# Side-chain substitutions in a nanobody directed at an Asp23/Gls24 family protein

The target is an Asp23/Gls24 family envelope stress response protein from Mycoplasmatota.

Target sequence: MEHVSVNTKMNFSFNVELKVIREAILSIQKKINTIKFDKNFLLLLNSPKTNVSISMNYKIKNIKDFAFETKRLIFLIEQKVFSLINTKPININLVFEGIINENQ

Starting nanobody, numbered sequentially along the chain: EVQLQESGGGLVQAGGSLRLSCAASGSLSNVIATGWYRQAPGKQREVVAVISSRGNTLYVDSVKGRFTISRDNAKNTVYLQMNSLKPEDTAVYYCNVTKAPRYFVEEWGKGTLVTVSS

All structures and effects described here come from computation, and none has been measured experimentally.

## 1. A100M

In the starting design, the first reference, binder A100 in CDR3 rests against target L94. With A100M, the complex is predicted to form far less readily. No reliable binding pose emerges, so the contacts cannot show why methionine is unfavorable.

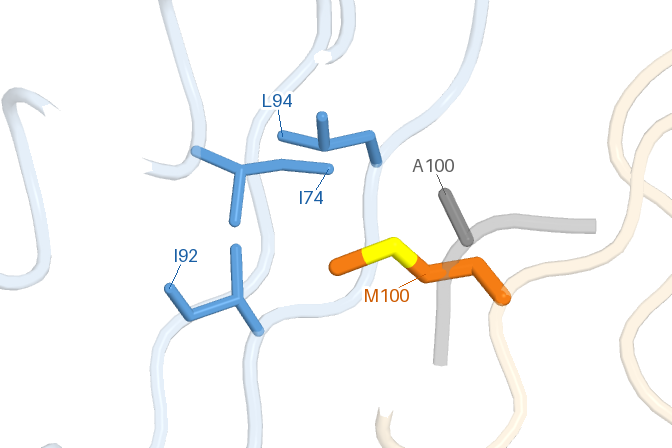
A100M near target I74, I92 and L94, with the old side chain gray, the new one orange and target residues blue, as in all close-ups. Only one of the repeated predictions is pictured each time, with dashes for its possible hydrogen bonds; the text goes by what most predictions agree on, which may be fewer bonds.

## 2. N56K+L58F

In CDR2, binder N56 hydrogen-bonds to the backbone of target E97, while L58 lies against target I63, F96, G98 and I99. Relative to the reference, N56K+L58F strengthens the predicted association and becomes the new reference. F58 keeps the leucine's partners, and K56 only grazes target E97 and Q104. Binder I32 gains target L94 and binder F104 gains target I74, while binder V47, A100 and R102 lose their links to target I63, L94 and I90, respectively. The ring may fill the hydrophobic patch better, but neither substitution is tested alone.

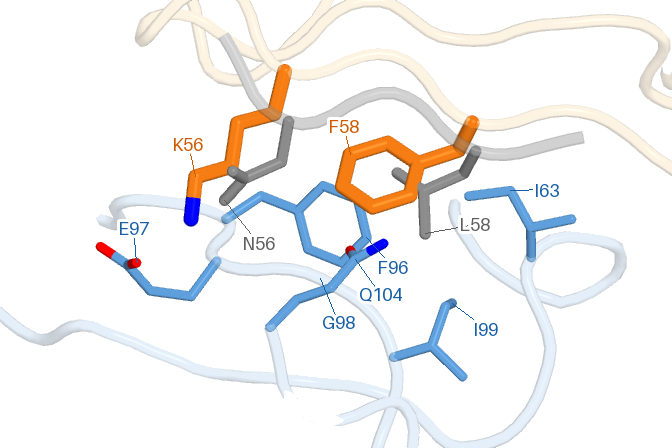
N56K+L58F near target I63, F96, E97, G98, I99 and Q104.

## 3. K56D+R102G

Binder K56 only brushes target E97 and Q104, and R102 in CDR3 similarly skims target E78, I90 and N91. If we introduce K56D+R102G, we expect much looser binding. The mutant has no dependable pose. Aspartate may be repelled by target E97, although the pair does not separate this from the loss of arginine.

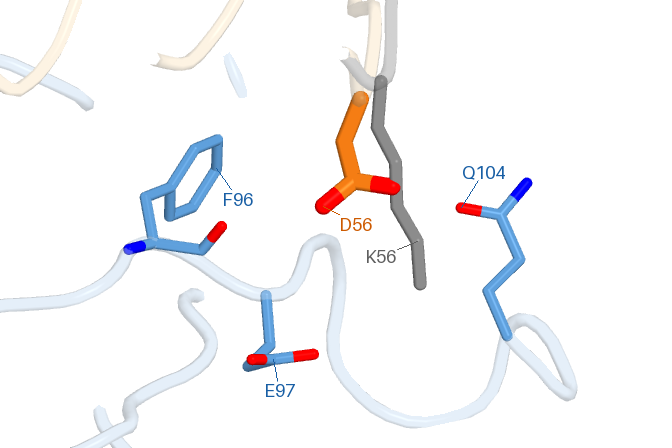
K56D laid onto the reference pose, near target F96, E97 and Q104.

## 4. R54Y+K56F+Y59F

Within CDR2, binder R54 leans on target V95, K56 lies at the margin of target E97 and Q104, and Y59 scarcely reaches target I63. With R54Y+K56F+Y59F, the complex is predicted to form much less readily. No credible pose is found. Removing two positive charges near the acidic E97 could contribute, as could the added bulk.

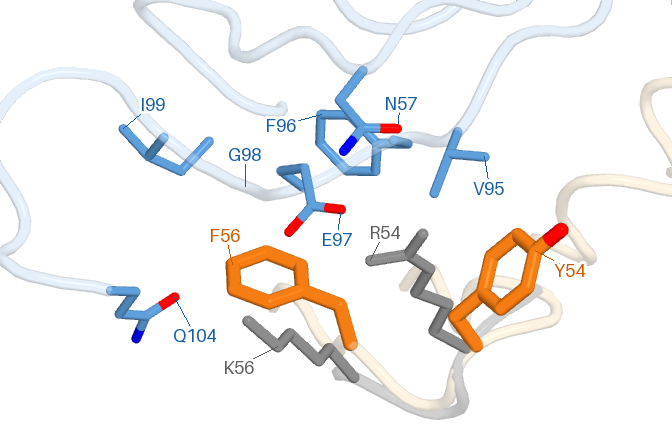
R54Y and K56F near target V95, F96, E97 and Q104.

## 5. F104I

Binder F104 in CDR3 covers A67, T70, K71 and I74 on a target helix. F104I weakens the modelled association relative to the reference. Isoleucine keeps all these partners except A67, and binder E106 gains a salt bridge with target K71. The branched side chain may sit awkwardly on the helix, a cost the salt bridge apparently does not offset.

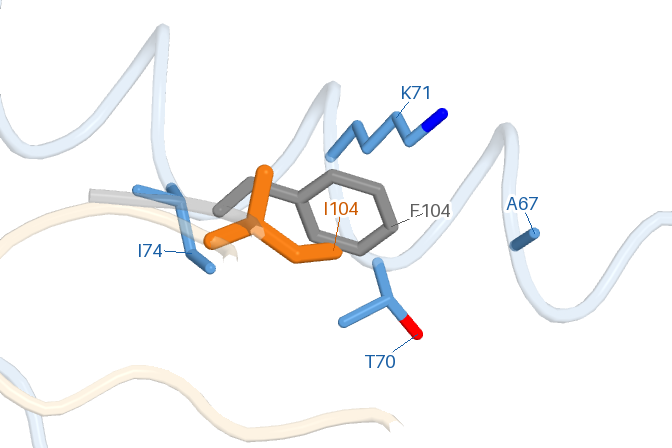
F104I against target A67, T70, K71 and I74.

## 6. I32L

Binder I32 in CDR1 contacts target F66 and L94. On introducing I32L, we see essentially steady predicted binding, and the reference is kept. Leucine additionally reaches target V95 and F96, while binder S52 loses contact with F96. This hydrophobic site seems to accept either isomer.

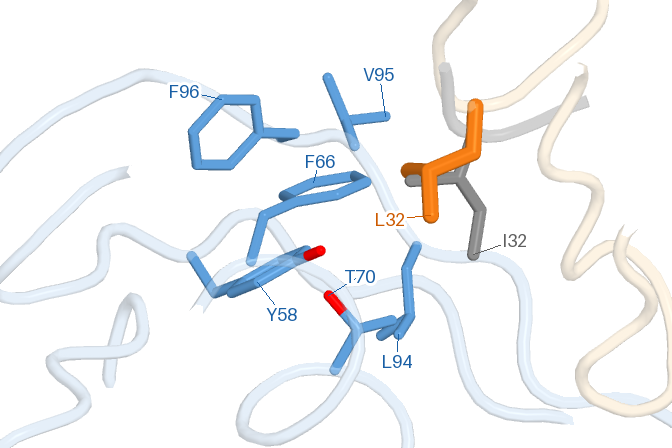
I32L beside target F66, L94, V95 and F96.

## 7. K56N+A100L

Binder K56 has only marginal contact with target E97 and Q104, and A100 now sits against target I74. If the binder undergoes K56N+A100L, the complex is expected to form far less readily. No trustworthy pose results, and this mutant alone cannot divide the effect between the restored asparagine and the larger leucine.

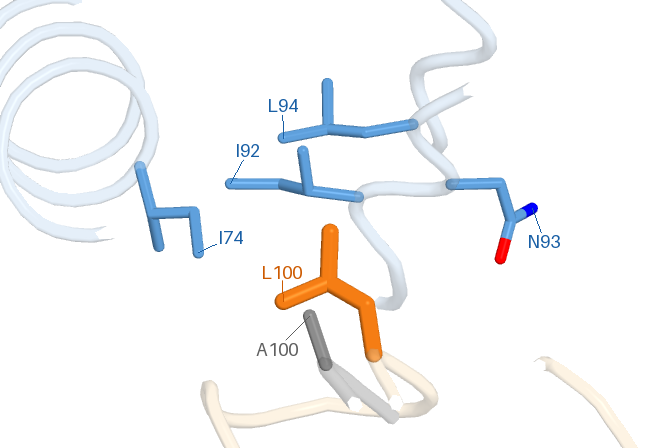
A100L near target I74, I92, N93 and L94.

## 8. F104Q

The ring of binder F104 spans target A67, T70, K71 and I74. Relative to the reference, F104Q leaves the predicted association about the same and is not retained. Glutamine only grazes K71 and I74, and binder I32 loses target F66. However, binder T98 gains target T70, binder P101 gains target I74, and binder E106 forms a salt bridge with target K71. These adjustments may compensate for the ring, though the contacts do not clearly explain why glutamine fares better than isoleucine.

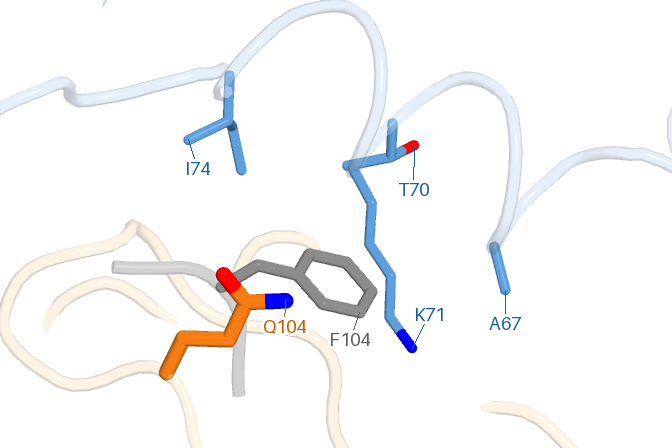
F104Q beside target A67, T70, K71 and I74.

## 9. V50T+T98W

Binder V50 in CDR2 meets target I63, and T98 in CDR3 meets target F66. If we introduce V50T+T98W, the prediction is much looser binding. The mutant lacks a reliable pose. Threonine brings a hydroxyl to a nonpolar contact and tryptophan may crowd F66, so either could be responsible.

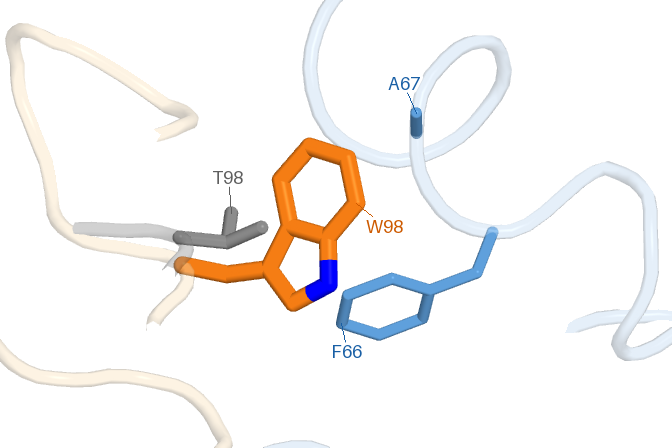
T98W near target F66 and A67.

## 10. R102Y

Binder R102 makes glancing contact with target E78, I90 and N91. With R102Y, the complex is predicted to form about as readily, and the reference stands. Tyrosine skims the same residues, while binder S52 loses target F96. The positive charge at position 102 therefore appears dispensable.

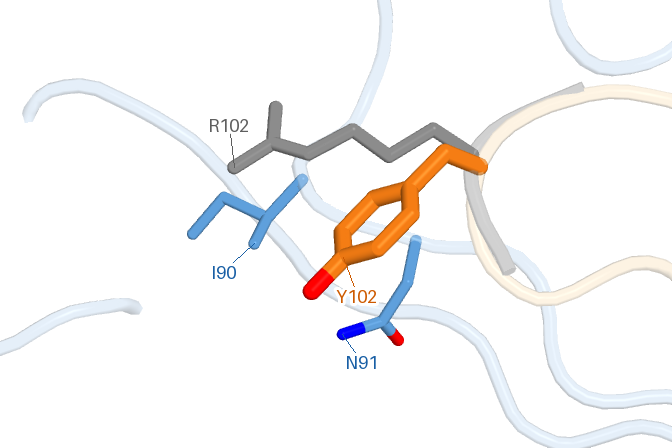
R102Y near target I90 and N91.

## 11. I32A+A100Y

Binder I32 rests on target F66 and L94, and A100 on target I74. Relative to the reference, I32A+A100Y greatly weakens the predicted association. No convincing pose remains. Truncating I32 probably removes useful hydrophobic packing, but this pair cannot distinguish that from the tyrosine's effect.

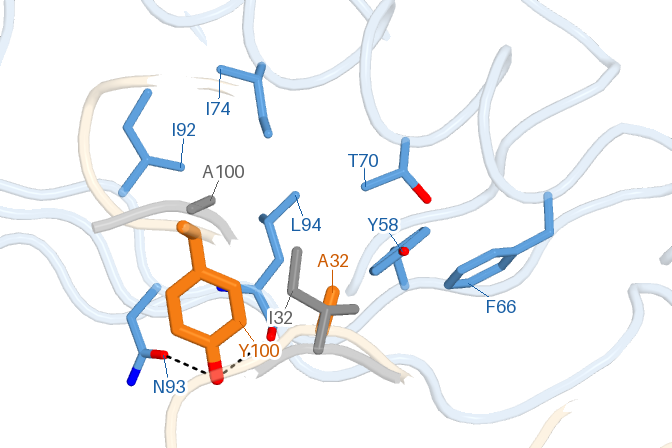
I32A+A100Y near target F66, T70, I74, I92 and L94.

## 12. A100P

The methyl group of binder A100 touches target I74. With A100P, we expect looser binding. Proline leaves I74 and only brushes target I92. Binder S52 loses target F96, although binder E106 gains the salt bridge to target K71. Proline's constrained backbone may hold CDR3 in a less suitable shape.

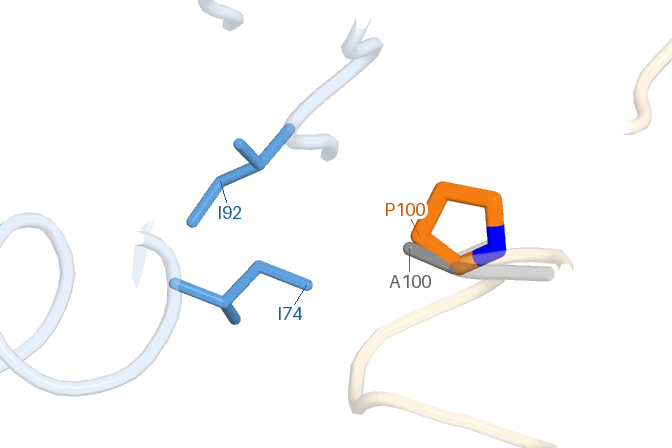
A100P near target I74 and I92.

## 13. A100L

Binder A100, in contact with target I74, is here replaced by leucine alone. With A100L, the complex is predicted to form less readily. L100 contacts target I74 and L94, but binder I32 loses L94 and binder S52 loses target F96. Leucine may thus displace existing packing instead of adding to it. The loss is smaller than with K56N+A100L, suggesting that lysine is preferable to asparagine at position 56 in this background.

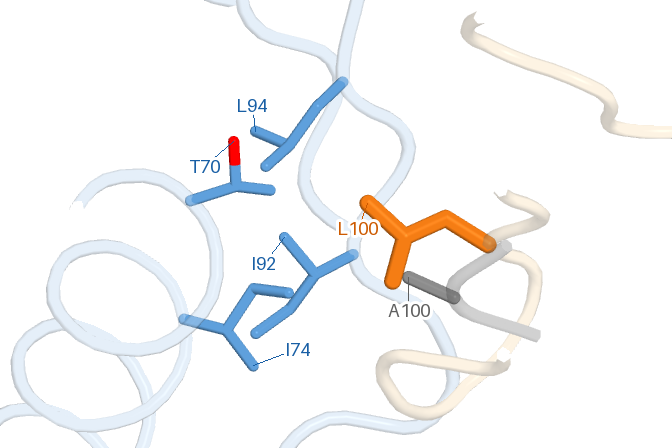
A100L among target T70, I74, I92 and L94.

## 14. F58W

Binder F58 lies against target I63, F96, G98 and I99. F58W sharply weakens the computed association relative to the reference. No dependable pose is obtained. Since this patch accommodates both leucine and phenylalanine, the indole is probably too large or poorly shaped for it.

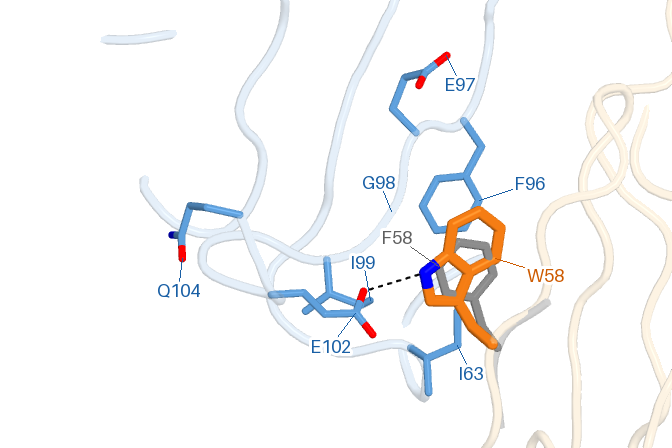
F58W near target I63, F96, G98 and I99.

## 15. A100Y

Binder A100, which contacts target I74, is now replaced by tyrosine alone. On introducing A100Y, we see tighter predicted binding, and this mutant becomes the reference. Y100 lies against target I74, E78 and I92 and hydrogen-bonds to E78, while binder I32 shifts from target F66 to T70. A rigid ring with a polar tip seems to suit this hydrophobic surface with its acidic edge, offering a combination that methionine, proline and leucine lack. The result also implicates I32A in the earlier loss with I32A+A100Y.

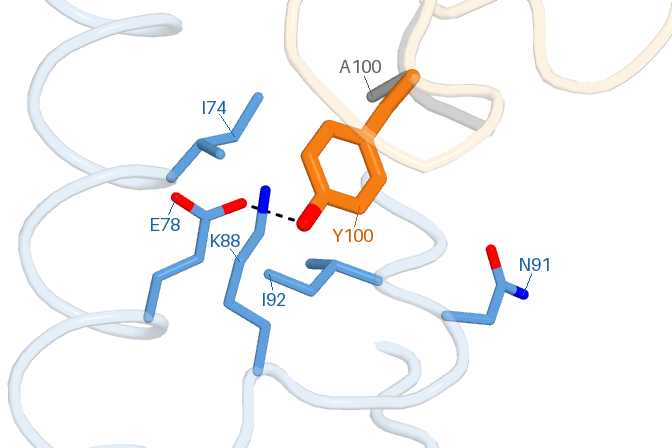
A100Y beside target I74, E78, K88, N91 and I92.

## 16. R102G

In the new reference, binder R102 has a backbone hydrogen bond to target K88. With R102G, the complex is predicted to form more readily, and the mutant becomes the reference. Glycine preserves that bond. It may let the loop settle more easily or remove a positive charge near K88, though the contacts do not establish either. K56D now looks the likelier cause of the loss with K56D+R102G, although that mutant lacked Y100.

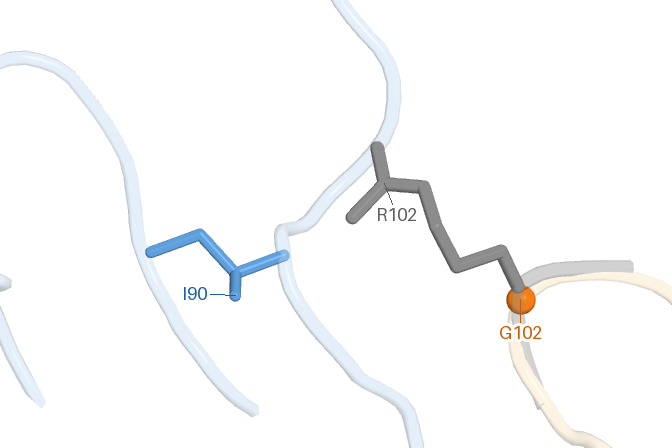
R102G near target I90.

## 17. E106Y

Binder E106 in CDR3 just reaches target A67. Relative to the reference, E106Y weakens the predicted association. Tyrosine makes no persistent contact with the target. Glutamate may offer favorable charge near target K71, although their salt bridge appears only in certain earlier mutants.

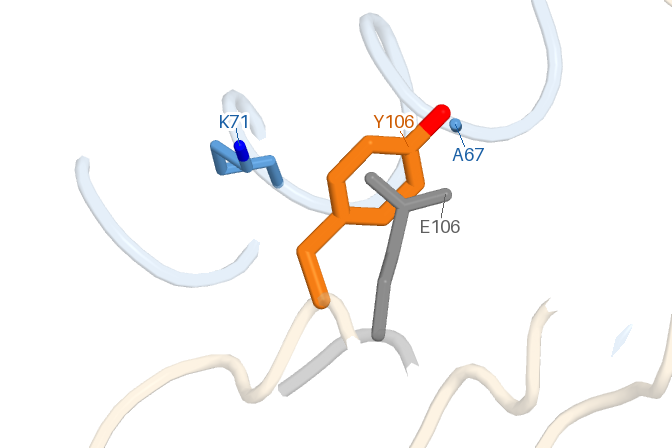
E106Y near target A67 and K71.

## 18. V50A+S52T+Y100F

Binder V50 contacts target I63, S52 contacts target F96, and Y100 lies against target I74, E78 and I92 with its hydrogen bond to E78. If we introduce V50A+S52T+Y100F, we expect far looser binding. No reliable pose is found. Phenylalanine cannot make that hydrogen bond, alanine offers I63 less surface, and threonine may crowd F96, but their contributions are unresolved.

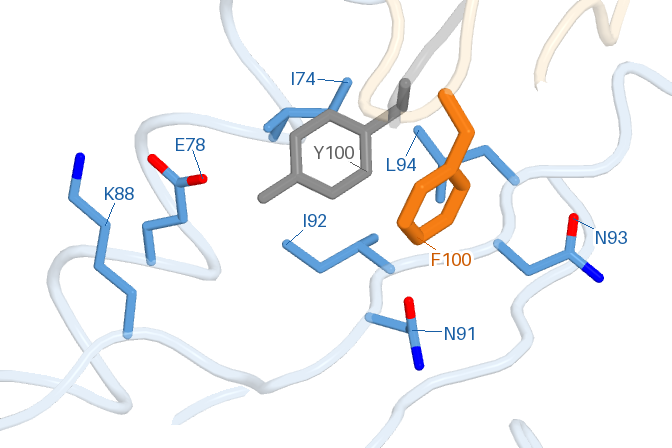
Y100F near target I74, E78, N91 and I92.

## 19. T98V+P101V+Y103R

In CDR3, binder T98 rests on target F66, P101 has no lasting target contact, and Y103 grazes target K88. With T98V+P101V+Y103R, the complex is predicted to form more readily, and all three substitutions are retained. V98 keeps F66, V101 still has no stable partner, and R103 lightly touches target E78 and K88. Valine may suit the aromatic F66 better than threonine does, and arginine may complement E78, but no substitution can be credited individually.

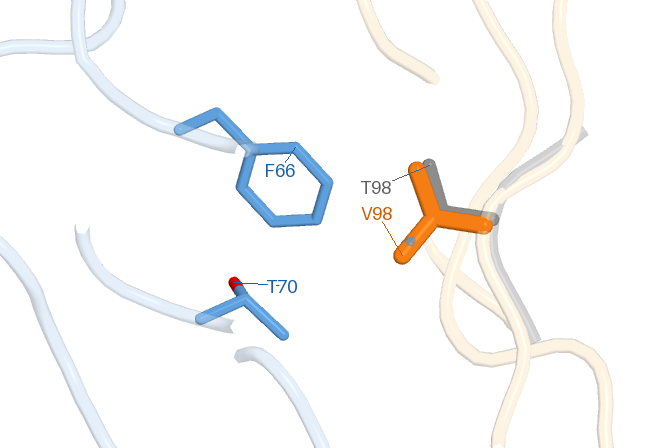
T98V beside target F66 and T70.

## The final design and the target's preferences

The best design is this last mutant, which carries N56K, L58F, T98V, A100Y, P101V, R102G and Y103R. It has a confidently modelled interface and is predicted to bind far better than the starting nanobody.

Final sequence: EVQLQESGGGLVQAGGSLRLSCAASGSLSNVIATGWYRQAPGKQREVVAVISSRGKTFYVDSVKGRFTISRDNAKNTVYLQMNSLKPEDTAVYYCNVVKYVGRFVEEWGKGTLVTVSS

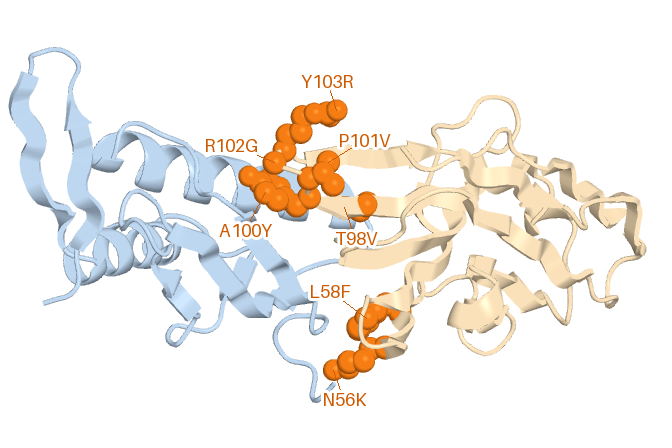
The final complex, with the target pale blue, the binder pale orange and side chains that differ from the start shown as orange spheres.

The predictions favor closely fitted hydrophobic packing with a few polar anchors. Around target I63 and F96, they favor binder F58, supported by V50 and S52, while framework V47 meets target K64. Along the neighboring strand and loop, binder R54 rests on target V95, and K56 hydrogen-bonds to the backbone of target E97 in the final model. Target L94 is served by isoleucine or leucine at binder position 32, and target F66 by the compact binder residues A33 and V98.

In CDR3, the clearest preference is for tyrosine at position 100, which packs against target I74, N91 and I92 and hydrogen-bonds to target E78. Glycine is favored at 102, where the backbone makes the bond to target K88, and glutamate is preferred to tyrosine at 106. Binder F104 covers the target helix from A67 to I74, although glutamine performs comparably in the background tested.

The predictions disfavor tryptophan at binder position 58, isoleucine at 104, and methionine, proline or leucine at 100. Evidence from combined substitutions also argues, less firmly, against shortening I32, giving up the lysine at 56, making V50 smaller or more polar, or placing tryptophan at 98.